Q: An exposed tryptophan on a helix marks the site in question on large ribosomal subunit protein eL31 from Thermococcus gammatolerans. How does this nanobody sit against it?

The target sequence is: MPIEPGQEVIFVVPIRKIKKRVPRWKRAPRAAKFVREWIARHAKAEEVKLEPAVNEKLWERGAEKPPNKLRVKVVVEVVDGKRVAKVSLA

The starting nanobody is: QLQLVESGGGLVQAGGSLRLSCTASGSIGHAGWFRQGPGKEREFVAVINSNGRGTYYVDSVKGRFTISRDNAKNTLYLQMNSLKSEDTAVYYCAAEDAGERPRGMYWGKGTRVTVSS

In silico complex, binder last:
């Protein structure tokens, strides 16, 4: 079901899926890309804005060890006719 | 605790170049640069692996920015060429502490880059 504007929804993003395709030293930056793309699909958002804490969490154990999953809070807003997902840690 | 200090930021005209440095208090592992523009989220810019042979860039800076490192000096660099106004941001370096178990990622305070037209 699509998120109504202003509604808060919790997602658990399955980051571990990228690990077999990505060299170890690129995993955190590729995890950040994966999170954006995953949220865009599941929240049906045209634009995804990650709060700084989300990126920091993905990198906190170094470039090779992003978390296997990430629990996030997503709020979708409509800005100039576009669905924009704002993503924070849950 | 690993400490990171960025330098080299400043005001530069569009089309110009600037070189950022990040000096670490100890040996660093994989390391990278991030930036945060006015009213924007902090975004990934570039990463370099521990031996310096592997690099990866965000698409918007490919071909214009070059990340490098000098492990003897515990220093990370970002050469920024063909600068655009959208590159205006505070630039942060981030690095693993190579001597730490478990590994952590440490961040500098940032250096401001302003690109004027």

A: All structures and outcomes here are computed predictions, not laboratory measurements. Numbering runs sequentially along each chain, without an antibody scheme.

That tryptophan is target W25, which meets binder H30, V47, N49 and Y56. Another, target W59, lies against binder F34, F44, V47 and M105. Binder H30 and E96 hydrogen-bond to a target loop at E64 and A63, while binder E41 and R42 form salt bridges with target R36 and E56. This design is the reference until another outperforms it.

Q: What does the binder mutation M105L, in CDR3, do?

A: It performs on a par with the reference in silico, so M105 stays. Leucine still touches target W59 and G62 but loses E60, including a hydrogen bond between the backbones. Binder R42 also gives up its links to target N55 and E56, among other shifts, which suggests these polar contacts are dispensable.

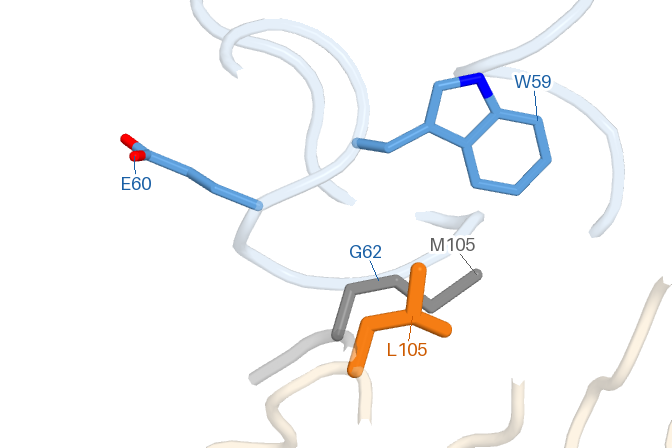
Binder mutation M105L, with the old side chain in gray, the new one in orange, and target W59, E60 and G62 in blue. Only one of the repeated predictions is pictured each time, with dashes for its possible hydrogen bonds; the text follows the consensus of the predictions, so the two can differ.

Q: And S50G, in CDR2?

A: The design is level with the reference and is not kept. Neither serine nor glycine holds a lasting contact with the target. Binder V47 slips away from target W59, and binder M105 from target E60, at no evident cost.

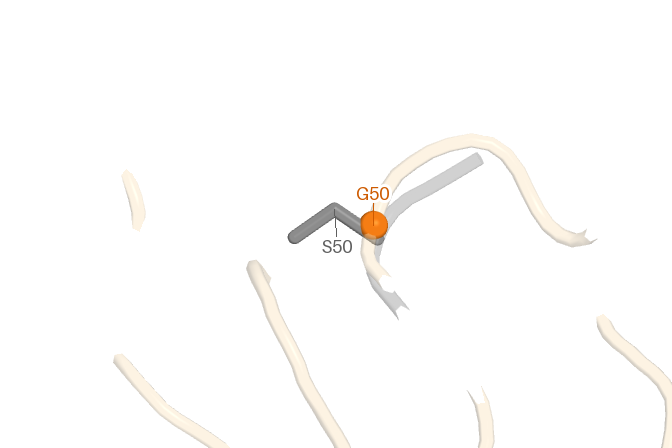
Binder mutation S50G, with no target residue near enough to draw.

Q: How does H30N, in CDR1, fare?

A: It outperforms the reference in silico and takes its place. Histidine lies against target W25, A63 and E64 and hydrogen-bonds to E64. Asparagine keeps that bond and the contacts with W25 and A63, without pressing against E64. The smaller amide may fit more comfortably between the tryptophan and the loop. The gain comes despite losing the salt bridge from binder R42 to target E56.

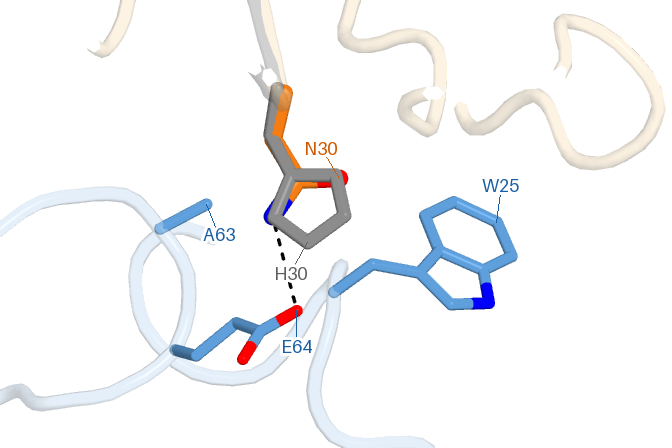
Binder mutation H30N beside target W25, A63 and E64.

Q: What about N30I at the same position?

A: This design underperforms in silico, and N30 stays. Isoleucine touches target W25, A63 and E64, but its hydrocarbon side chain cannot hydrogen-bond to E64. That is a likely cost, although binder R42 also loses its backbone hydrogen bond to target N55.

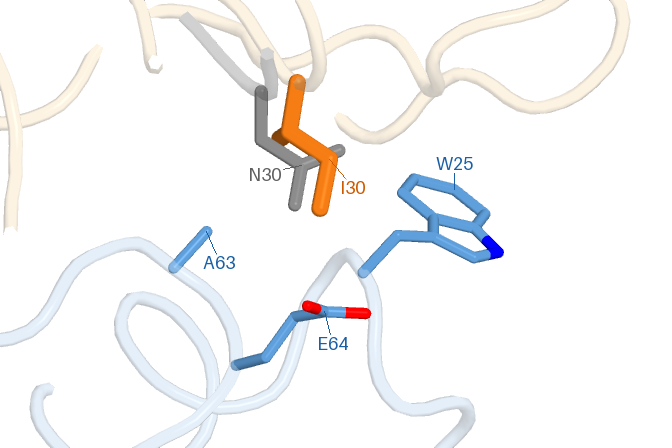
Binder mutation N30I with target W25, A63 and E64.

Q: What happens with G104K, in CDR3?

A: It outperforms in silico, making H30N+G104K the reference. Like the glycine, the lysine only grazes target E60, R61 and G62, and the backbone bond from binder R42 to target N55 disappears. The contacts therefore do not explain the gain. A positive charge near E60 could help, as could a less flexible loop, but both are conjecture.

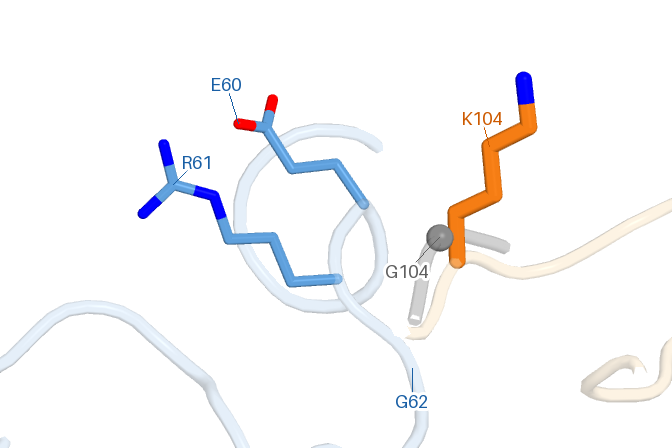
Binder mutation G104K near target E60, R61 and G62.

Q: With K104 in place, what does the reversal N30H do?

A: Restoring histidine underperforms the reference in silico, so asparagine is retained. Histidine again presses against target E64 while hydrogen-bonding to it. Binder R42 regains its links to target N55 and E56, and binder M105 trades contact with target G62 for a backbone bond to E60. Those added polar contacts do not rescue the design: asparagine is preferred with or without K104.

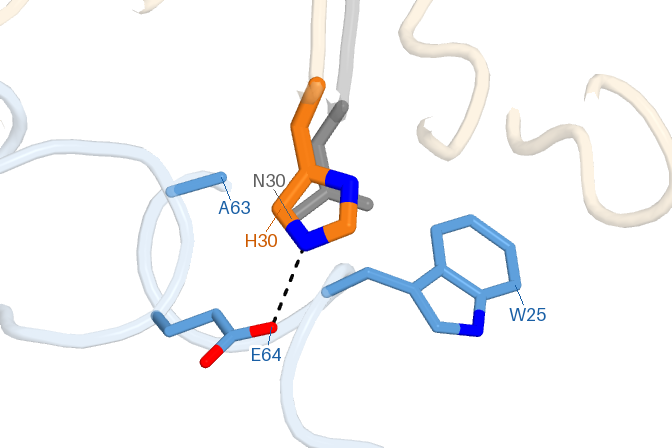
Binder mutation N30H next to target W25, A63 and E64.

Q: How does S50A compare?

A: There is no appreciable change, and S50 remains. Alanine, like serine, has no persistent partner on the target, and the other contacts hold. Together with S50G, this suggests the serine hydroxyl contributes little.

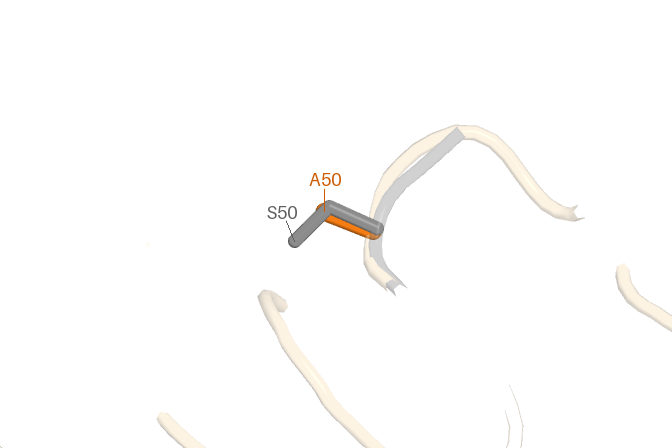
Binder mutation S50A, with no target residue within drawing range.

Q: And T55F, at the end of CDR2?

A: In silico it underperforms, and it is dropped. Threonine and phenylalanine both merely brush target W25, so the new ring finds no real stacking partner. Binder R42 gains a salt bridge to target E56, and binder M105 a backbone bond to target E60. These contacts leave the decline unexplained.

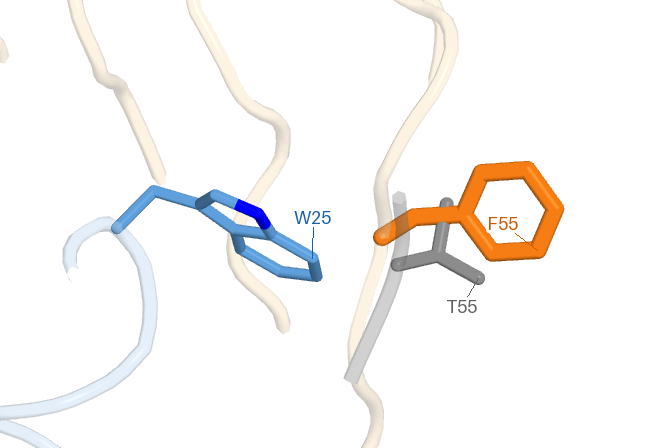
Binder mutation T55F near target W25.

Q: What does N30Y give?

A: A design that underperforms by a wide margin in silico and is set aside. Asparagine touches target W25 and A63 and bonds to E64, whereas with tyrosine the binder cannot be placed reliably. The large ring is plausibly too bulky for this spot, which would agree with the milder penalty for histidine.

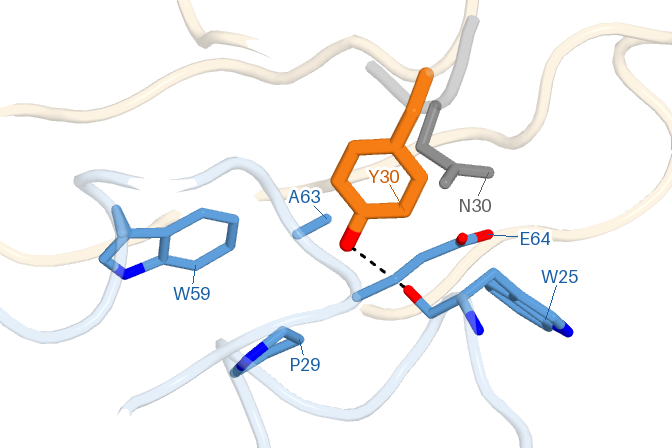
Binder mutation N30Y with target W25, P29, W59, A63 and E64.

Q: What about N49L, in CDR2?

A: It underperforms severely in silico, leaving the reference unchanged. N49 rests against target W25, but the leucine design has no trustworthy arrangement from which to read contacts. Leucine often suits a tryptophan neighbor, yet hydrophobicity alone is evidently not enough here.

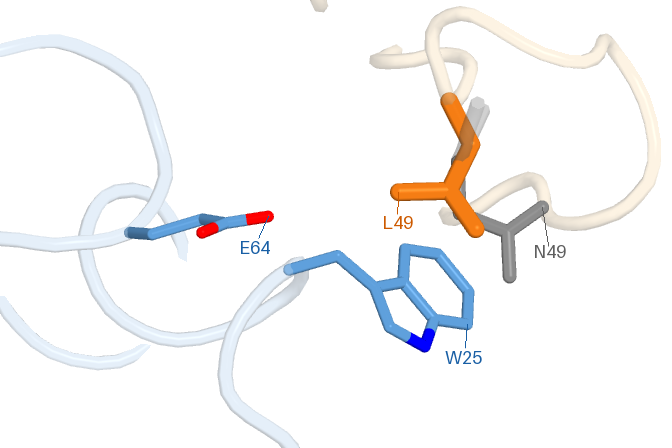
Binder mutation N49L with target W25 and E64.

Q: How does E96Y, near the start of CDR3, turn out?

A: The design greatly underperforms in silico and is discarded. Glutamate lies against target G62 and hydrogen-bonds to the backbone of A63. Tyrosine loses both and touches E64 instead.

The disturbance spreads: binder N30, Y56 and M105 lose target A63, W25 and W59, respectively. Like charges also approach, with binder E41 near target E56 and binder R103 near target R24. The glutamate's hold on the loop probably helps align the whole interface.

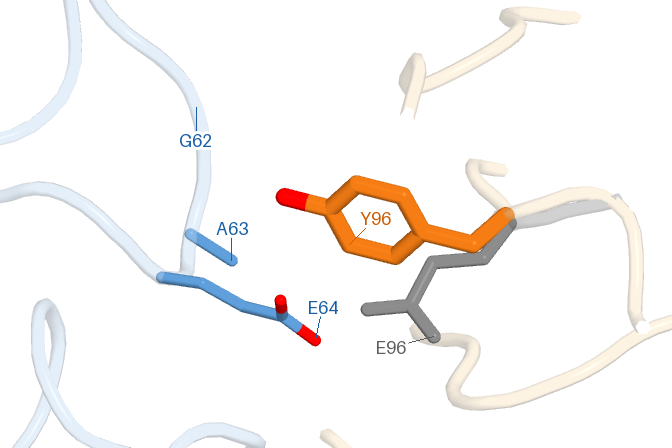
Binder mutation E96Y, with the old binder laid onto the new pose, beside target G62, A63 and E64.

Q: And N49Y?

A: It underperforms the reference heavily in silico and is not carried forward. Tyrosine keeps the contact with target W25 and adds a hydrogen bond to its backbone, while binder G39 and R42 gain polar contacts elsewhere. However, binder N30, V47 and Y56 all lose W25. The large ring seems to reach the tryptophan at the expense of the residues that surround it.

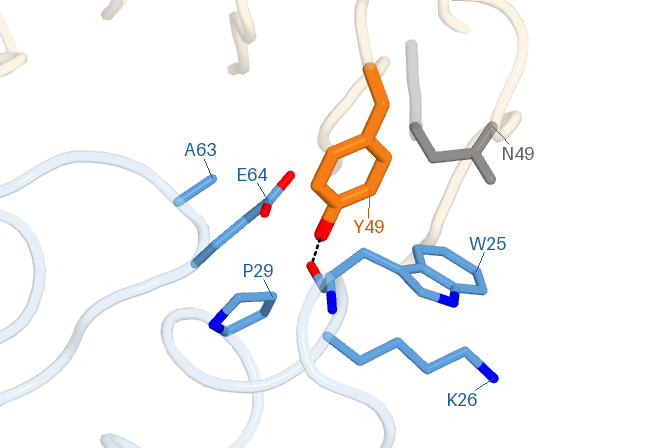
Binder mutation N49Y among target W25, K26, P29, A63 and E64.

Q: What is the effect of E96K?

A: Lysine underperforms sharply in silico, so E96 stays. The prediction settles on no dependable binding geometry. A carboxylate can accept a hydrogen bond from the backbone of target A63, which lysine's side chain cannot do. Since tyrosine also loses that bond, its absence is a plausible common cause.

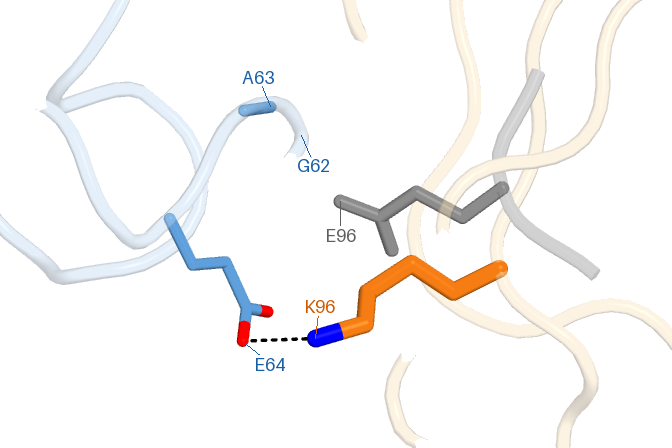
Binder mutation E96K beside target G62, A63 and E64.

Q: What does N49P do?

A: It slightly outperforms in silico, and the reference becomes H30N+G104K+N49P. Proline rests against target W25 as asparagine does, with no other contacts changing. Its compact ring may suit the tryptophan or steady CDR2. Given the leucine and tyrosine results, compactness seems to matter more than polarity here.

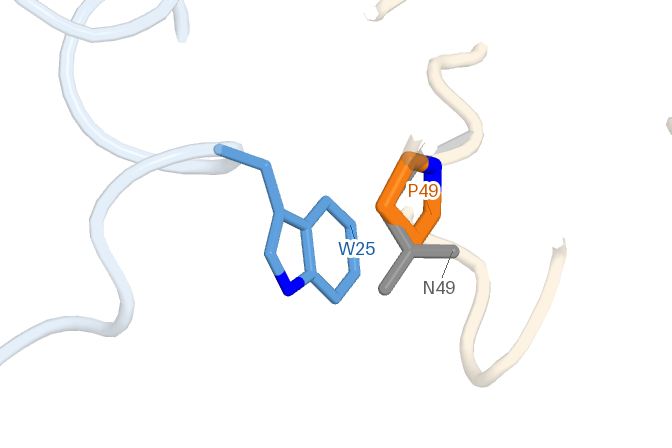
Binder mutation N49P next to target W25.

Q: How about N51S, further along CDR2?

A: The design roughly matches the reference, which keeps N51. Neither residue engages the target consistently. Binder E41 loses a hydrogen bond to the backbone of target L50, with no clear consequence.

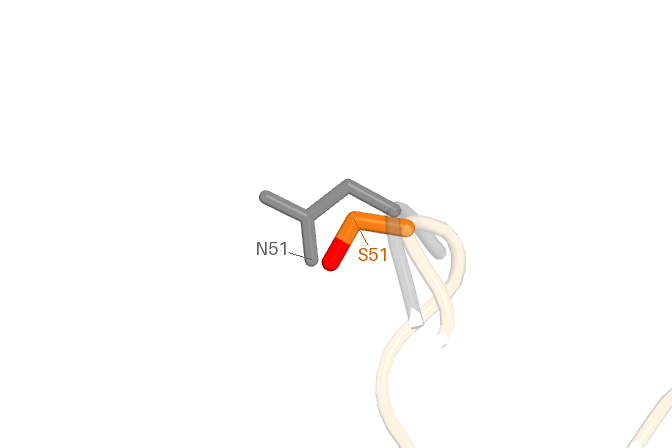
Binder mutation N51S, with no target residue close enough to show.

Q: And Y56F, just past CDR2?

A: Removing the hydroxyl gives a design that underperforms in silico, so tyrosine stays. Both rings touch target W25, K26, P29 and R30. Elsewhere, binder N30 loses target W25, while binder M105 gains a backbone bond to target E60 and binder W107 reaches target W59. The hydroxyl has no steady hydrogen bond to the target, so the cause is uncertain, though a small shift around W25 is possible.

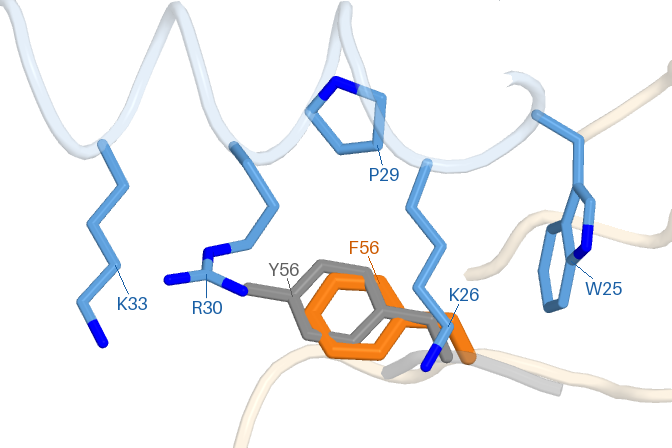
Binder mutation Y56F with target W25, K26, P29, R30 and K33.

Q: Where does that leave the nanobody?

A: The best design is H30N+G104K+N49P. It far outperforms the starting design in silico, and its interface is predicted with confidence.

Its sequence is: QLQLVESGGGLVQAGGSLRLSCTASGSIGNAGWFRQGPGKEREFVAVIPSNGRGTYYVDSVKGRFTISRDNAKNTLYLQMNSLKSEDTAVYYCAAEDAGERPRKMYWGKGTRVTVSS

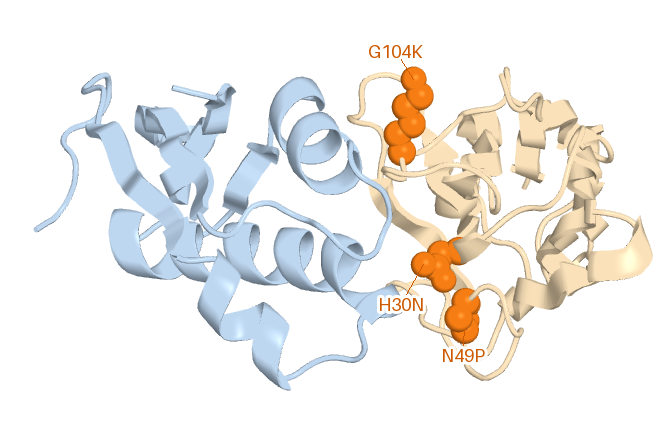
The whole final complex, with the target in pale blue, the binder in pale orange, and the side chains from H30N+G104K+N49P as orange spheres.

Q: What does this target want from a binder?

A: The predictions favor close packing around both tryptophans and a polar grip on the neighboring loop. Target W25 is surrounded by binder N30, V47, P49 and Y56, while target W59 meets the hydrophobic binder residues F34, F44 and M105. Binder E41 pairs with target R36. Binder positions 34, 41, 44 and 47 are never varied, so their roles rest on modelled contacts alone.

On the binder, position 30 does best with a small polar side chain that hydrogen-bonds to target E64, and position 96 with a glutamate that reaches the backbone of target A63. Position 49 favors a compact residue, with proline slightly ahead of asparagine. Tyrosine is preferred to phenylalanine at 56, and lysine to glycine at 104. Position 105 accepts leucine, and 50 and 51 tolerate the small substitutions tried.

The predictions argue against histidine, isoleucine and especially tyrosine at 30, leucine or tyrosine at 49, phenylalanine at 55, and tyrosine or lysine at 96. Extra polar contacts at the edge do not appear to make up for a poorer fit around target W25 and the G62 to E64 loop.